The surface this nanobody covers on 3-deoxy-D-manno-octulosonic acid kinase, from Gammaproteobacteria, is a set of strands bordered by loops and helices, where hydrophobic side chains lie among charged ones. Every structure and every statement about binding here comes from computation, not measurement.

Target sequence: MAELSQANQYVYFDELLLSENPLQSFDPKFWQVQDKVIGQAHGRGVSWFVRGEQLEMVLRHYYRGGLFGRVIRDQYWYTGNEATRSVAEFMLLRHLHQAGVPVPRPVAAHVVRHGCFYQADILVERIAEARDLVAILQEKTLSDTAWQQVGRAIKKMHCAGVCHTDLNAHNILLDNQNKVWLIDFDKCSIRSNGPWTQMNLSRLQRSLRKEVQRAQILWHEDDWSTLLQGYRE

Starting nanobody, numbered sequentially rather than by an antibody scheme: EVQLVESGGGLVQAGGSLRLFCAASGFTFSGDSMAWLRQAPGKRREWVALISTGGTTLYAKSVKDRFTISRDNAKNTVSLQMNSLKPEDTAIYFCAKNGPGRYNLYASWGQGTQVTVSS

Structure prediction before any mutation:
């Protein structure tokens, strides 16, 4: 791990994964002029998909939600680099990855200060050839083995002490090798033991039920029992 | 069921033009970004062009100023006007949409349409 500070910018990064200039890697134009953009996705903001020397990555900018997002779209109160959204997510992903949880590897976290406020970006590993559960289940059912693997992944995350505060069917991917990936750990944190694991599982179950009506996914309650078999192994 | 059906491919001489079409169904078309991908023999599938829900376009460097992506939300179609075609544009062209969420690049795509550019 390395860190770099220059002017109002701070970068914390894995120098084995990011060989490009850390101060330039968070500018989409840096990637565009080199013809290294491989795609773009739109959600709460724009995600840039880029081809680095070591791996493909997702470049994300942090945007505010709720009432504050209507006034200050992408600036946050600064209380130190480690407390920033990007550095906090980077450290959590590193913890999860080191614990054997199938998560995208964190590549780099970027903080730009503007007085008492900051803007932030993150570079994380792109999981190639992967789709979320909703996209898959709109086309076909999953095997019992695949559901058990989802359960195992969630168990590993819970054993690492992490509750996914937004655990839902869109935040679980399967790749073309049927490996399960957990994504989108923004605002998640390490927690003490307690009853939150069952509440976290219930959140996913409710998400799957909602998606049956909303997106016509091919999911049944028997699939939930199979997921729990994997979780309890 | 999400369906994306490409058409308009074929054989064309270098310097010529083709227009590809994609008919979309099974989702709220106006709410998704749409893209064209291509895959040449022995190469990985690569991004060609993207059009956002708001109509903002983005192009791969190799096709910029030669290709134009457009969408018709009333007809649920995406098109790709390809001008000044080169033999290296020979590929299967796929219409794609992103999945929901920040990590679902090109979650659904069609079976593709072949474009062959002869010299």
């Amino acid at each position: 791990m390395a860190e770099l500070s220059q002017a109002n910018q701070y970068v914390y990064f894995d120098e084995l994964l990011l060989s490009e200039n850390p101060l330039q890697s968070f500018d989409p134009k840096f990637w565009q002029v080199q013809d290294k953009v491989i795609g773009q996705a739109h959600g709460r903001g724009v995600s840039w998909f880029v081809r680095g020397e070591q791996l493909e990555m997702v470049l994300r900018h942090y945007y505010r939600g709720g009432l504050f997002g209507r006034v200050i779209r992408d600036q946050y109160w600064y209380t130190g680099n480690e407390a920033t959204r990007s550095v906090a997510e980077f450290m959590l992903l590193r913890h999860l990855h080191q614990a054997g949880v199938p998560v995208p590897r964190p590549v780099a976290a970027h903080v730009v200060r503007h007085g008492c406020f900051y803007q932030a970006d993150i570079l994380v590993e792109r999981i190639a050839e992967a789709r979320d559960l909703v996209a898959i289940l709109q086309e076909k059912t999953l095997s019992d083995t695949a559901w058990q693997q989802v359960g195992r992944a969630i168990k590993k995350m819970h054993c690492a002490g992490v509750c996914h505060t937004d655990l839902n069917a869109h935040n679980i991917l399967l790749d073309n090798q049927n490996k399960v990936w957990l994504i989108d750990f923004d605002k998640c944190s390490i927690r003490s033991n307690g009853p939150w694991t069952q509440m976290n599982l219930s959140r996913l179950q409710r998400s799957l039920r909602k998606e049956v009506q909303r997106a016509q996914i091919l999911w049944h309650e028997d699939d939930w029992s199979t997921l729990l078999q994997g979780y309890r192994e | 069921e999400v369906q994306l059906v490409e058409s308009g491919g074929g054989l064309v001489q270098a310097g010529g033009s083709l227009r590809l079409f994609c008919a979309a169904s099974g989702f709220t078309f106006s709410g998704d970004s749409m893209a064209w991908l291509r895959q040449a023999p022995g190469k990985r599938r690569e991004w060609v062009a993207l059009i956002s829900t708001g109509g903002t376009t983005l192009y791969a460097k190799s096709v910029k100023d030669r290709f134009t992506i457009s969408r018709d939300n009333a007809k649920n179609t995406v098109s790709l006007q390809m001008n000044s075609l080169k033999p290296e544009d020979t590929a299967i062209y796929f219409c794609a949409k992103n999945g929901p969420g920040r990590y679902n690049l090109y979650a659904s795509w069609g079976q593709g349409t072949q474009v062959t550019v002869s010299s």

The first design makes the replacement Pro100Lys in the binder's CDR3, where proline rests against target His170. With this change, predicted binding improves greatly. Lysine keeps that contact, while binder Val2 reaches target Gln138 and binder Lys61 loses a backbone hydrogen bond to target Asp35. The new positive charge sits near target Arg214, so the local contacts do not readily explain the gain. This design becomes the current lead.

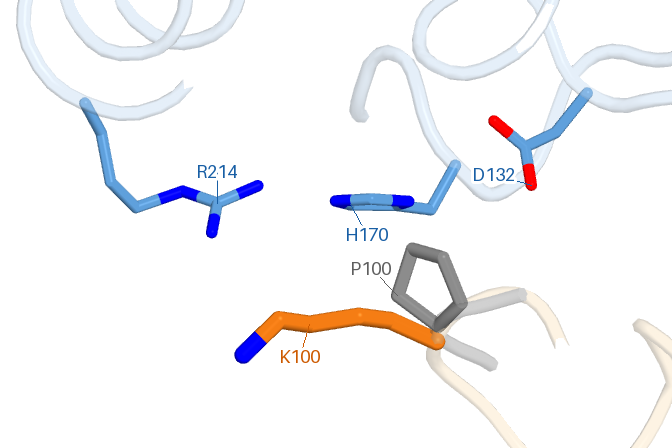
Pro100Lys, with the old side chain in gray, the new one in orange, and target Asp132, His170 and Arg214 in blue. In every panel, a dashed line is a polar contact in that particular model; the text goes by what most predictions agree on, which may be fewer bonds.

Tyr103Asn changes a CDR3 tyrosine that lies against target Val58, Val124, Ile183 and Asp184 and hydrogen-bonds to Arg60. The variant is predicted to bind far less strongly than the current lead, and no reliable pose emerges. Asparagine may be too short to span this site.

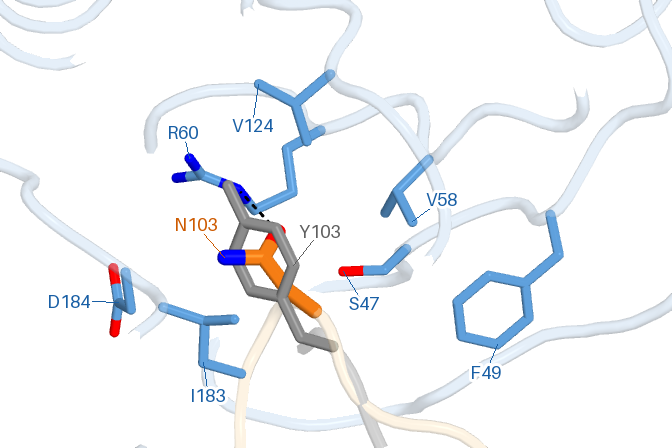
Tyr103Asn, with target Val58, Arg60, Val124 and Asp184.

Tyr103Phe keeps the ring that meets the target's valines but removes the hydroxyl available to Arg60. This replacement sharply weakens modelled binding. The binder's placement is uncertain, but the result suggests that the position needs a polar tip as well as bulk.

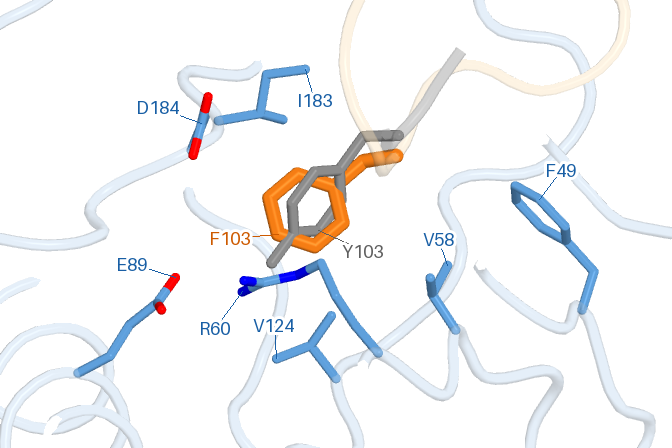
Tyr103Phe, with target Phe49, Val58, Arg60 and Glu89.

Tyr103Lys puts a flexible, positive side chain where tyrosine bonds to target Arg60. With lysine in place, the target is expected to be engaged far worse than by the current lead. There is no dependable structure to inspect, though repulsion from that arginine is plausible.

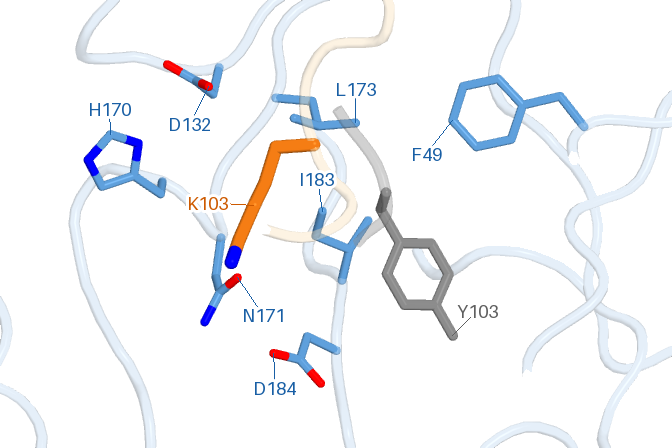
Tyr103Lys, with target Asp132, His170, Ile183 and Asp184.

Lys100Leu exchanges the lysine beside target His170 and Arg214 for a branched hydrocarbon. The computed complex is likely much looser than with the current lead, and its geometry is unresolved. Removing the like charge evidently does not make up for losing lysine, whose reach or polar end may matter.

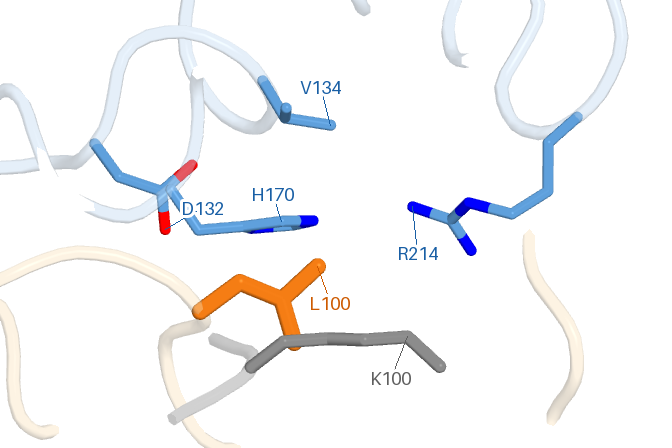
Lys100Leu laid onto the earlier design's pose, with target His170 and Arg214.

Leu105Lys alters a CDR3 leucine that sits against target Gly39, Gln40 and Phe49. With this replacement, predicted binding falls steeply, and the binder finds no convincing position. A charged group probably suits this patch of backbone and aromatic ring less well than leucine does.

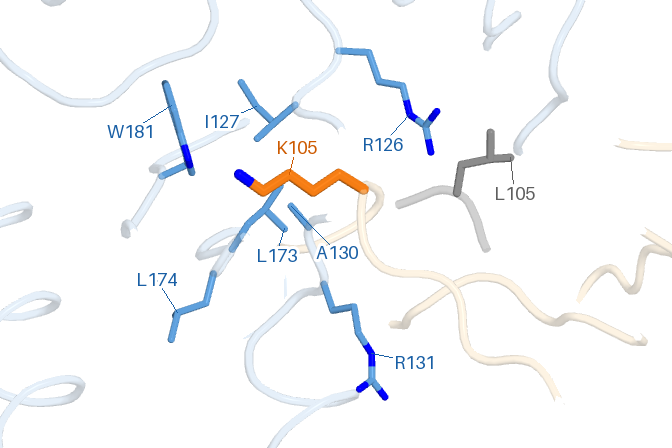
Leu105Lys laid onto the earlier design's pose, with target Arg126, Ile127 and Arg131.

Tyr103Glu offers an acid in place of the tyrosine that touches target Arg60, Asp184 and the nearby hydrophobic residues. The variant is computed to bind far more weakly than the current lead. No trustworthy pose shows why, but any attraction to Arg60 seems insufficient here to offset the lost ring.

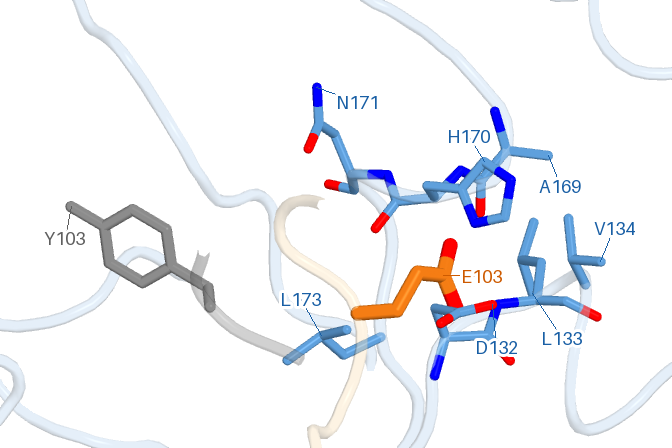
Tyr103Glu laid onto the earlier design's pose, with target Asp132, His170 and Leu173.

Ser52Tyr and Leu105Asp come together, enlarging a CDR2 serine against target His42 and putting an acid where leucine meets target Gly39, Gln40 and Phe49. The pair greatly weakens predicted binding and leaves the arrangement of the complex in doubt. Crowding at His42 or lost hydrophobic contact at Phe49 could be responsible, and the two cannot be separated.

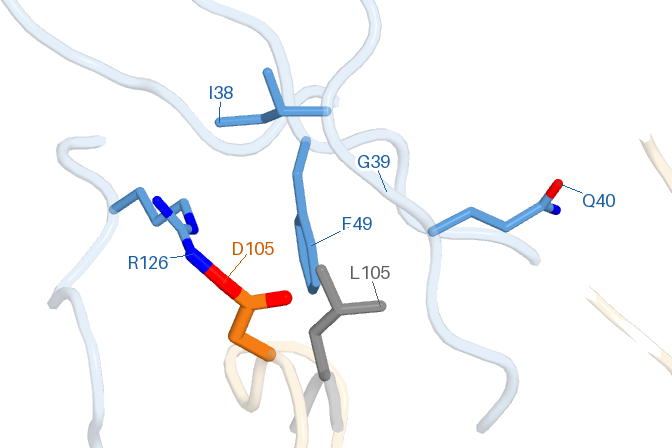
Leu105Asp, with target Gly39, Gln40 and Phe49.

Tyr103Ile substitutes a purely hydrophobic side chain for the tyrosine among target Val58, Val124, Ile183 and Arg60. With isoleucine in place, modelled engagement is far poorer than for the current lead, with no well-defined pose. Like phenylalanine, isoleucine offers Arg60 no side-chain partner, which may account for the loss.

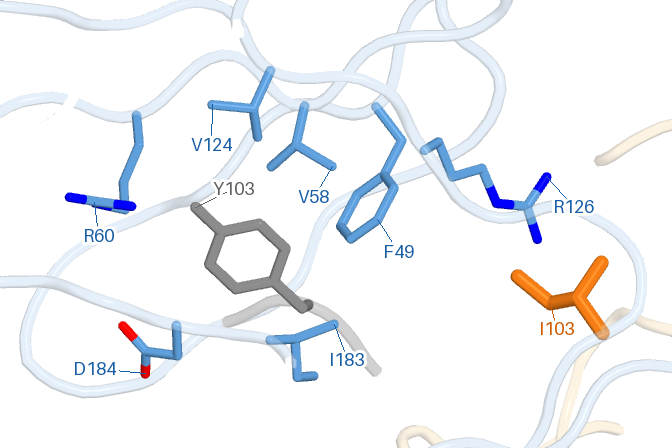
Tyr103Ile laid onto the earlier design's pose, with target Val58, Arg60 and Val124.

Asn104Leu replaces a CDR3 asparagine that touches target Asp132 and hydrogen-bonds to the backbone of His170. The complex is predicted to be much looser than with the current lead. Its contacts cannot be assigned reliably, but leucine, though similar in size, presumably lacks the polarity these neighbors favor.

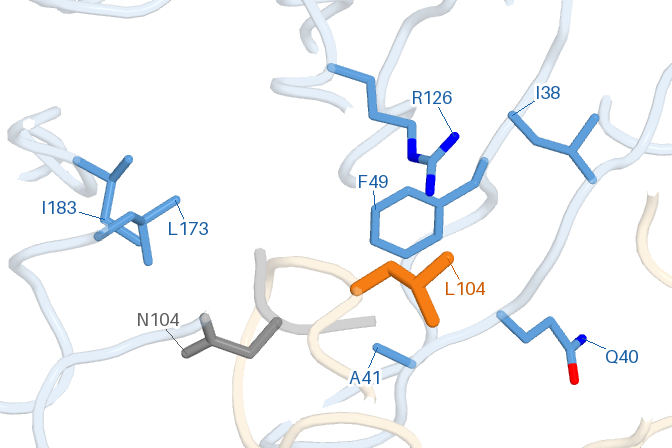
Asn104Leu, with target Phe49, Leu173 and Ile183.

Ser33Asp changes a CDR1 serine that only grazes target His42. With aspartate, predicted binding improves. The new residue settles against His42 and hydrogen-bonds to both its side chain and its backbone, probably because the carboxylate reaches farther than serine's hydroxyl. Asp33 joins Lys100 in the current lead.

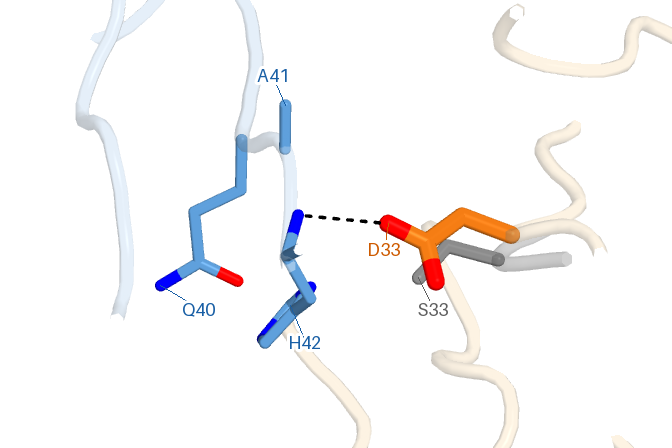
Ser33Asp, with target Gln40, Ala41 and His42.

Asn104His puts a ring in place of the amide beside target Asp132. This variant is expected to bind far less strongly than the current lead. Histidine lies against target Leu173 instead, and binder Arg102 loses its backbone hydrogen bond to target Ser47. Binder Tyr103 trades its packing against target Val58 and Arg60 for contacts with target Glu89, Pro104 and Ile127. The larger residue appears to displace its neighbors in the loop.

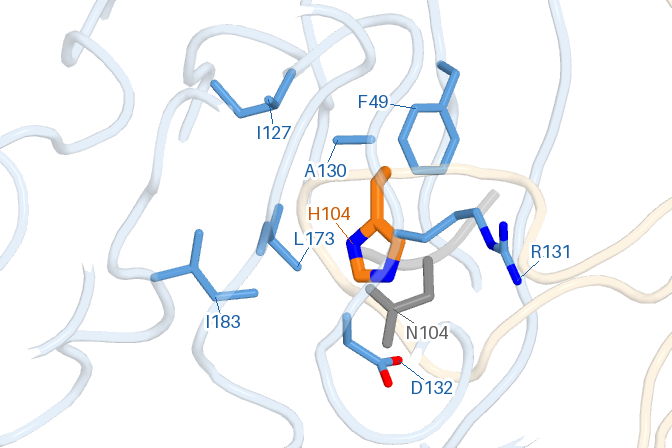
Asn104His, with target Ile127, Asp132 and Leu173.

Asp33Glu lengthens the acid bonded to target His42, while Lys100Ile removes the charge beside target His170 and Arg214. Together they weaken computed binding. Glu33 keeps both hydrogen bonds and also touches target Ala41, while Ile100 stays against His170 and bonds to it through its own backbone. Binder Ser52 loses contact with His42, but these changes do not clearly explain the decline, and neither replacement can be blamed alone.

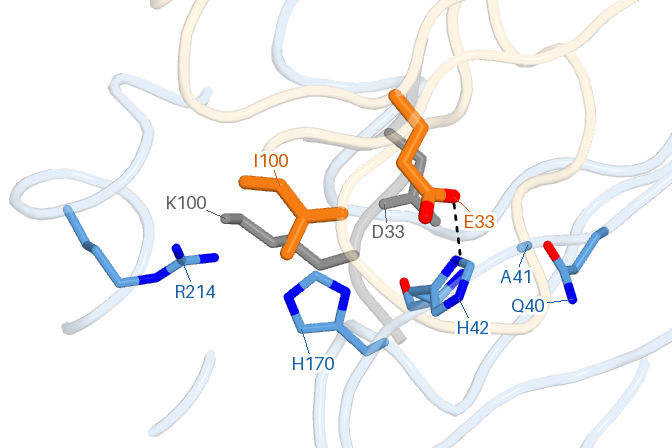
Asp33Glu and Lys100Ile, with target Ala41, His42, His170 and Arg214.

Arg102Pro removes a CDR3 arginine that forms salt bridges with target Asp184 and Asp186, lies against the similarly charged Arg60, and bonds through its backbone to Ser47. With proline in place, the target is predicted to be engaged better than by the current lead. The salt bridges go, but the Ser47 bond and Arg60 contact remain. Relief of repulsion, or a stiffer loop, may outweigh the loss. Pro102 is carried forward.

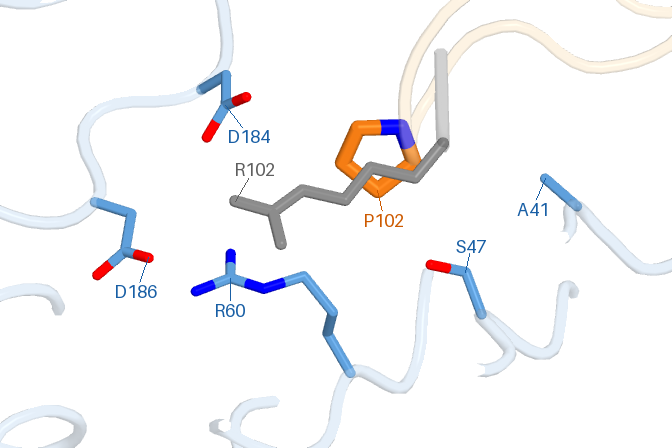
Arg102Pro, with target Ser47, Arg60, Asp184 and Asp186.

Leu50Thr and Leu58Gly shrink two CDR2 leucines that touch target Gln40, with Leu58 also meeting target Trp48. The modelled complex is likely tighter than with the current lead. Thr50 still contacts Gln40, whereas Gly58 hardly reaches it. Binder Trp47 gains contact with target Gly39 and Gln40, and binder Thr56 with His42, although Asp33 loses its bond to that histidine's side chain. Less bulk may let this face settle closer to the strand. Both replacements enter the current lead, with their separate effects unknown.

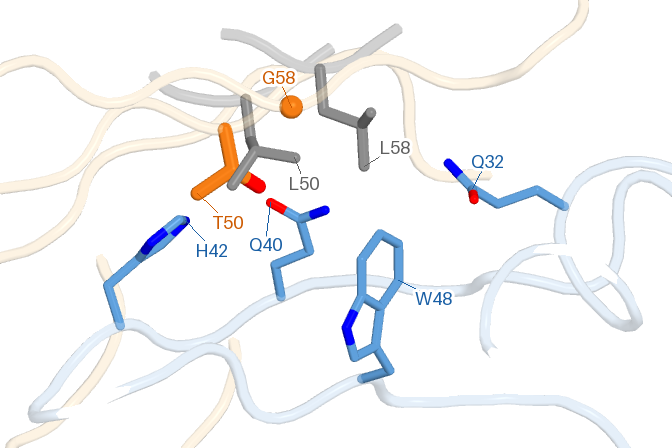
Leu50Thr and Leu58Gly, with target Gln40, His42 and Trp48.

Tyr103Glu is now made in this lead, where tyrosine touches target Val58, Arg60 and Asp184 and hydrogen-bonds to Arg60. With glutamate, predicted binding holds about steady. It keeps those neighbors, forms a salt bridge with Arg60 and bonds to the backbone of Asp184, perhaps offsetting repulsion from target Glu89 and Asp184. Binder Pro102 also gains contact with Asp184, and binder Asn104 a hydrogen bond to target Asp132. The contrast with the earlier glutamate design suggests that tolerance depends on the rest of the binder. The current lead keeps tyrosine.

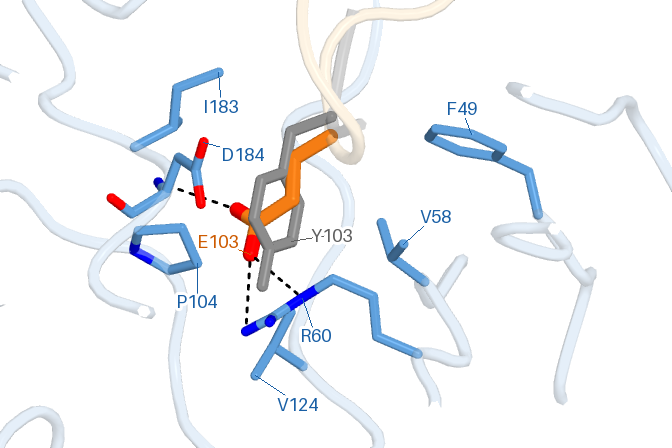
Tyr103Glu, with target Val58, Arg60 and Asp184.

Leu105Asn places an amide where leucine covers target Gly39, Gln40 and Phe49. The variant is predicted to bind less strongly than the current lead. Asparagine instead hydrogen-bonds to target Arg126 and the backbones of Ile127 and Ala130. Among other shifts, binder Thr50 leaves target Gln40 and binder Tyr106 loses its bond to the backbone of target Ile38. The new polar contacts apparently do not repay the lost packing along the strand, and leucine stays.

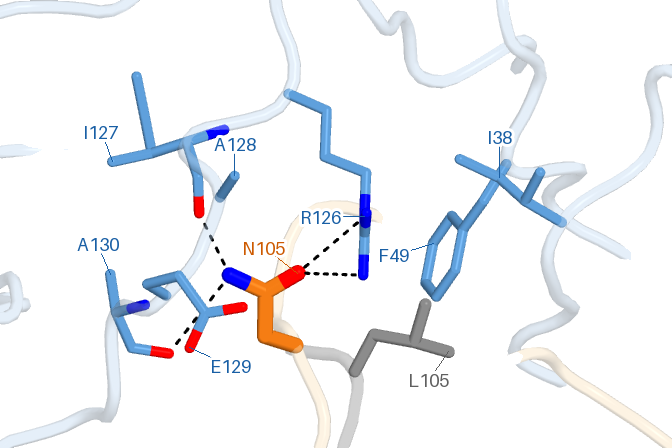
Leu105Asn, with target Phe49, Arg126, Ile127 and Ala130.

The best design overall carries Ser33Asp, Leu50Thr, Leu58Gly, Pro100Lys and Arg102Pro. Its interface is modelled with confidence, and its predicted binding is far better than that of the starting nanobody.

Final sequence: EVQLVESGGGLVQAGGSLRLFCAASGFTFSGDDMAWLRQAPGKRREWVATISTGGTTGYAKSVKDRFTISRDNAKNTVSLQMNSLKPEDTAIYFCAKNGKGPYNLYASWGQGTQVTVSS

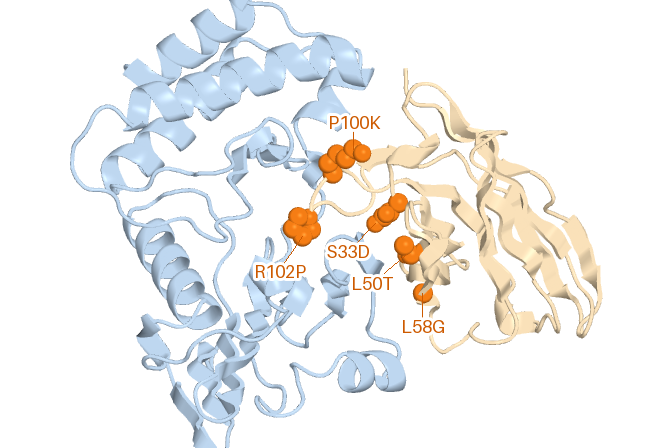
The whole final complex, with the target in pale blue, the binder in pale orange and side chains that differ from the start as orange spheres.

The predictions favor a binder that follows the target strand from Ile38 to His42 while its CDR3 reaches Arg60, Asp132 and His170. Along the strand, they favor binder Asp33 as a hydrogen-bond partner for His42, the small pair Thr50 and Gly58 alongside framework Trp47, and hydrophobic Leu105 against target Phe49. Elsewhere in CDR3, they prefer lysine at 100, proline over arginine at 102, and a compact amide at 104. Position 103 appears to need a side chain with both the reach and the chemistry to accept a hydrogen bond from target Arg60. Tyrosine serves throughout, while glutamate matches it only in the later background.

The predictions argue against leucine or proline at binder position 100, against short, purely hydrophobic or positive side chains at 103, against leucine or histidine at 104, and against polar or charged residues at 105. They do not consistently reward extra hydrogen bonds or salt bridges, so a new polar contact is best weighed against the packing it displaces and the charges around it.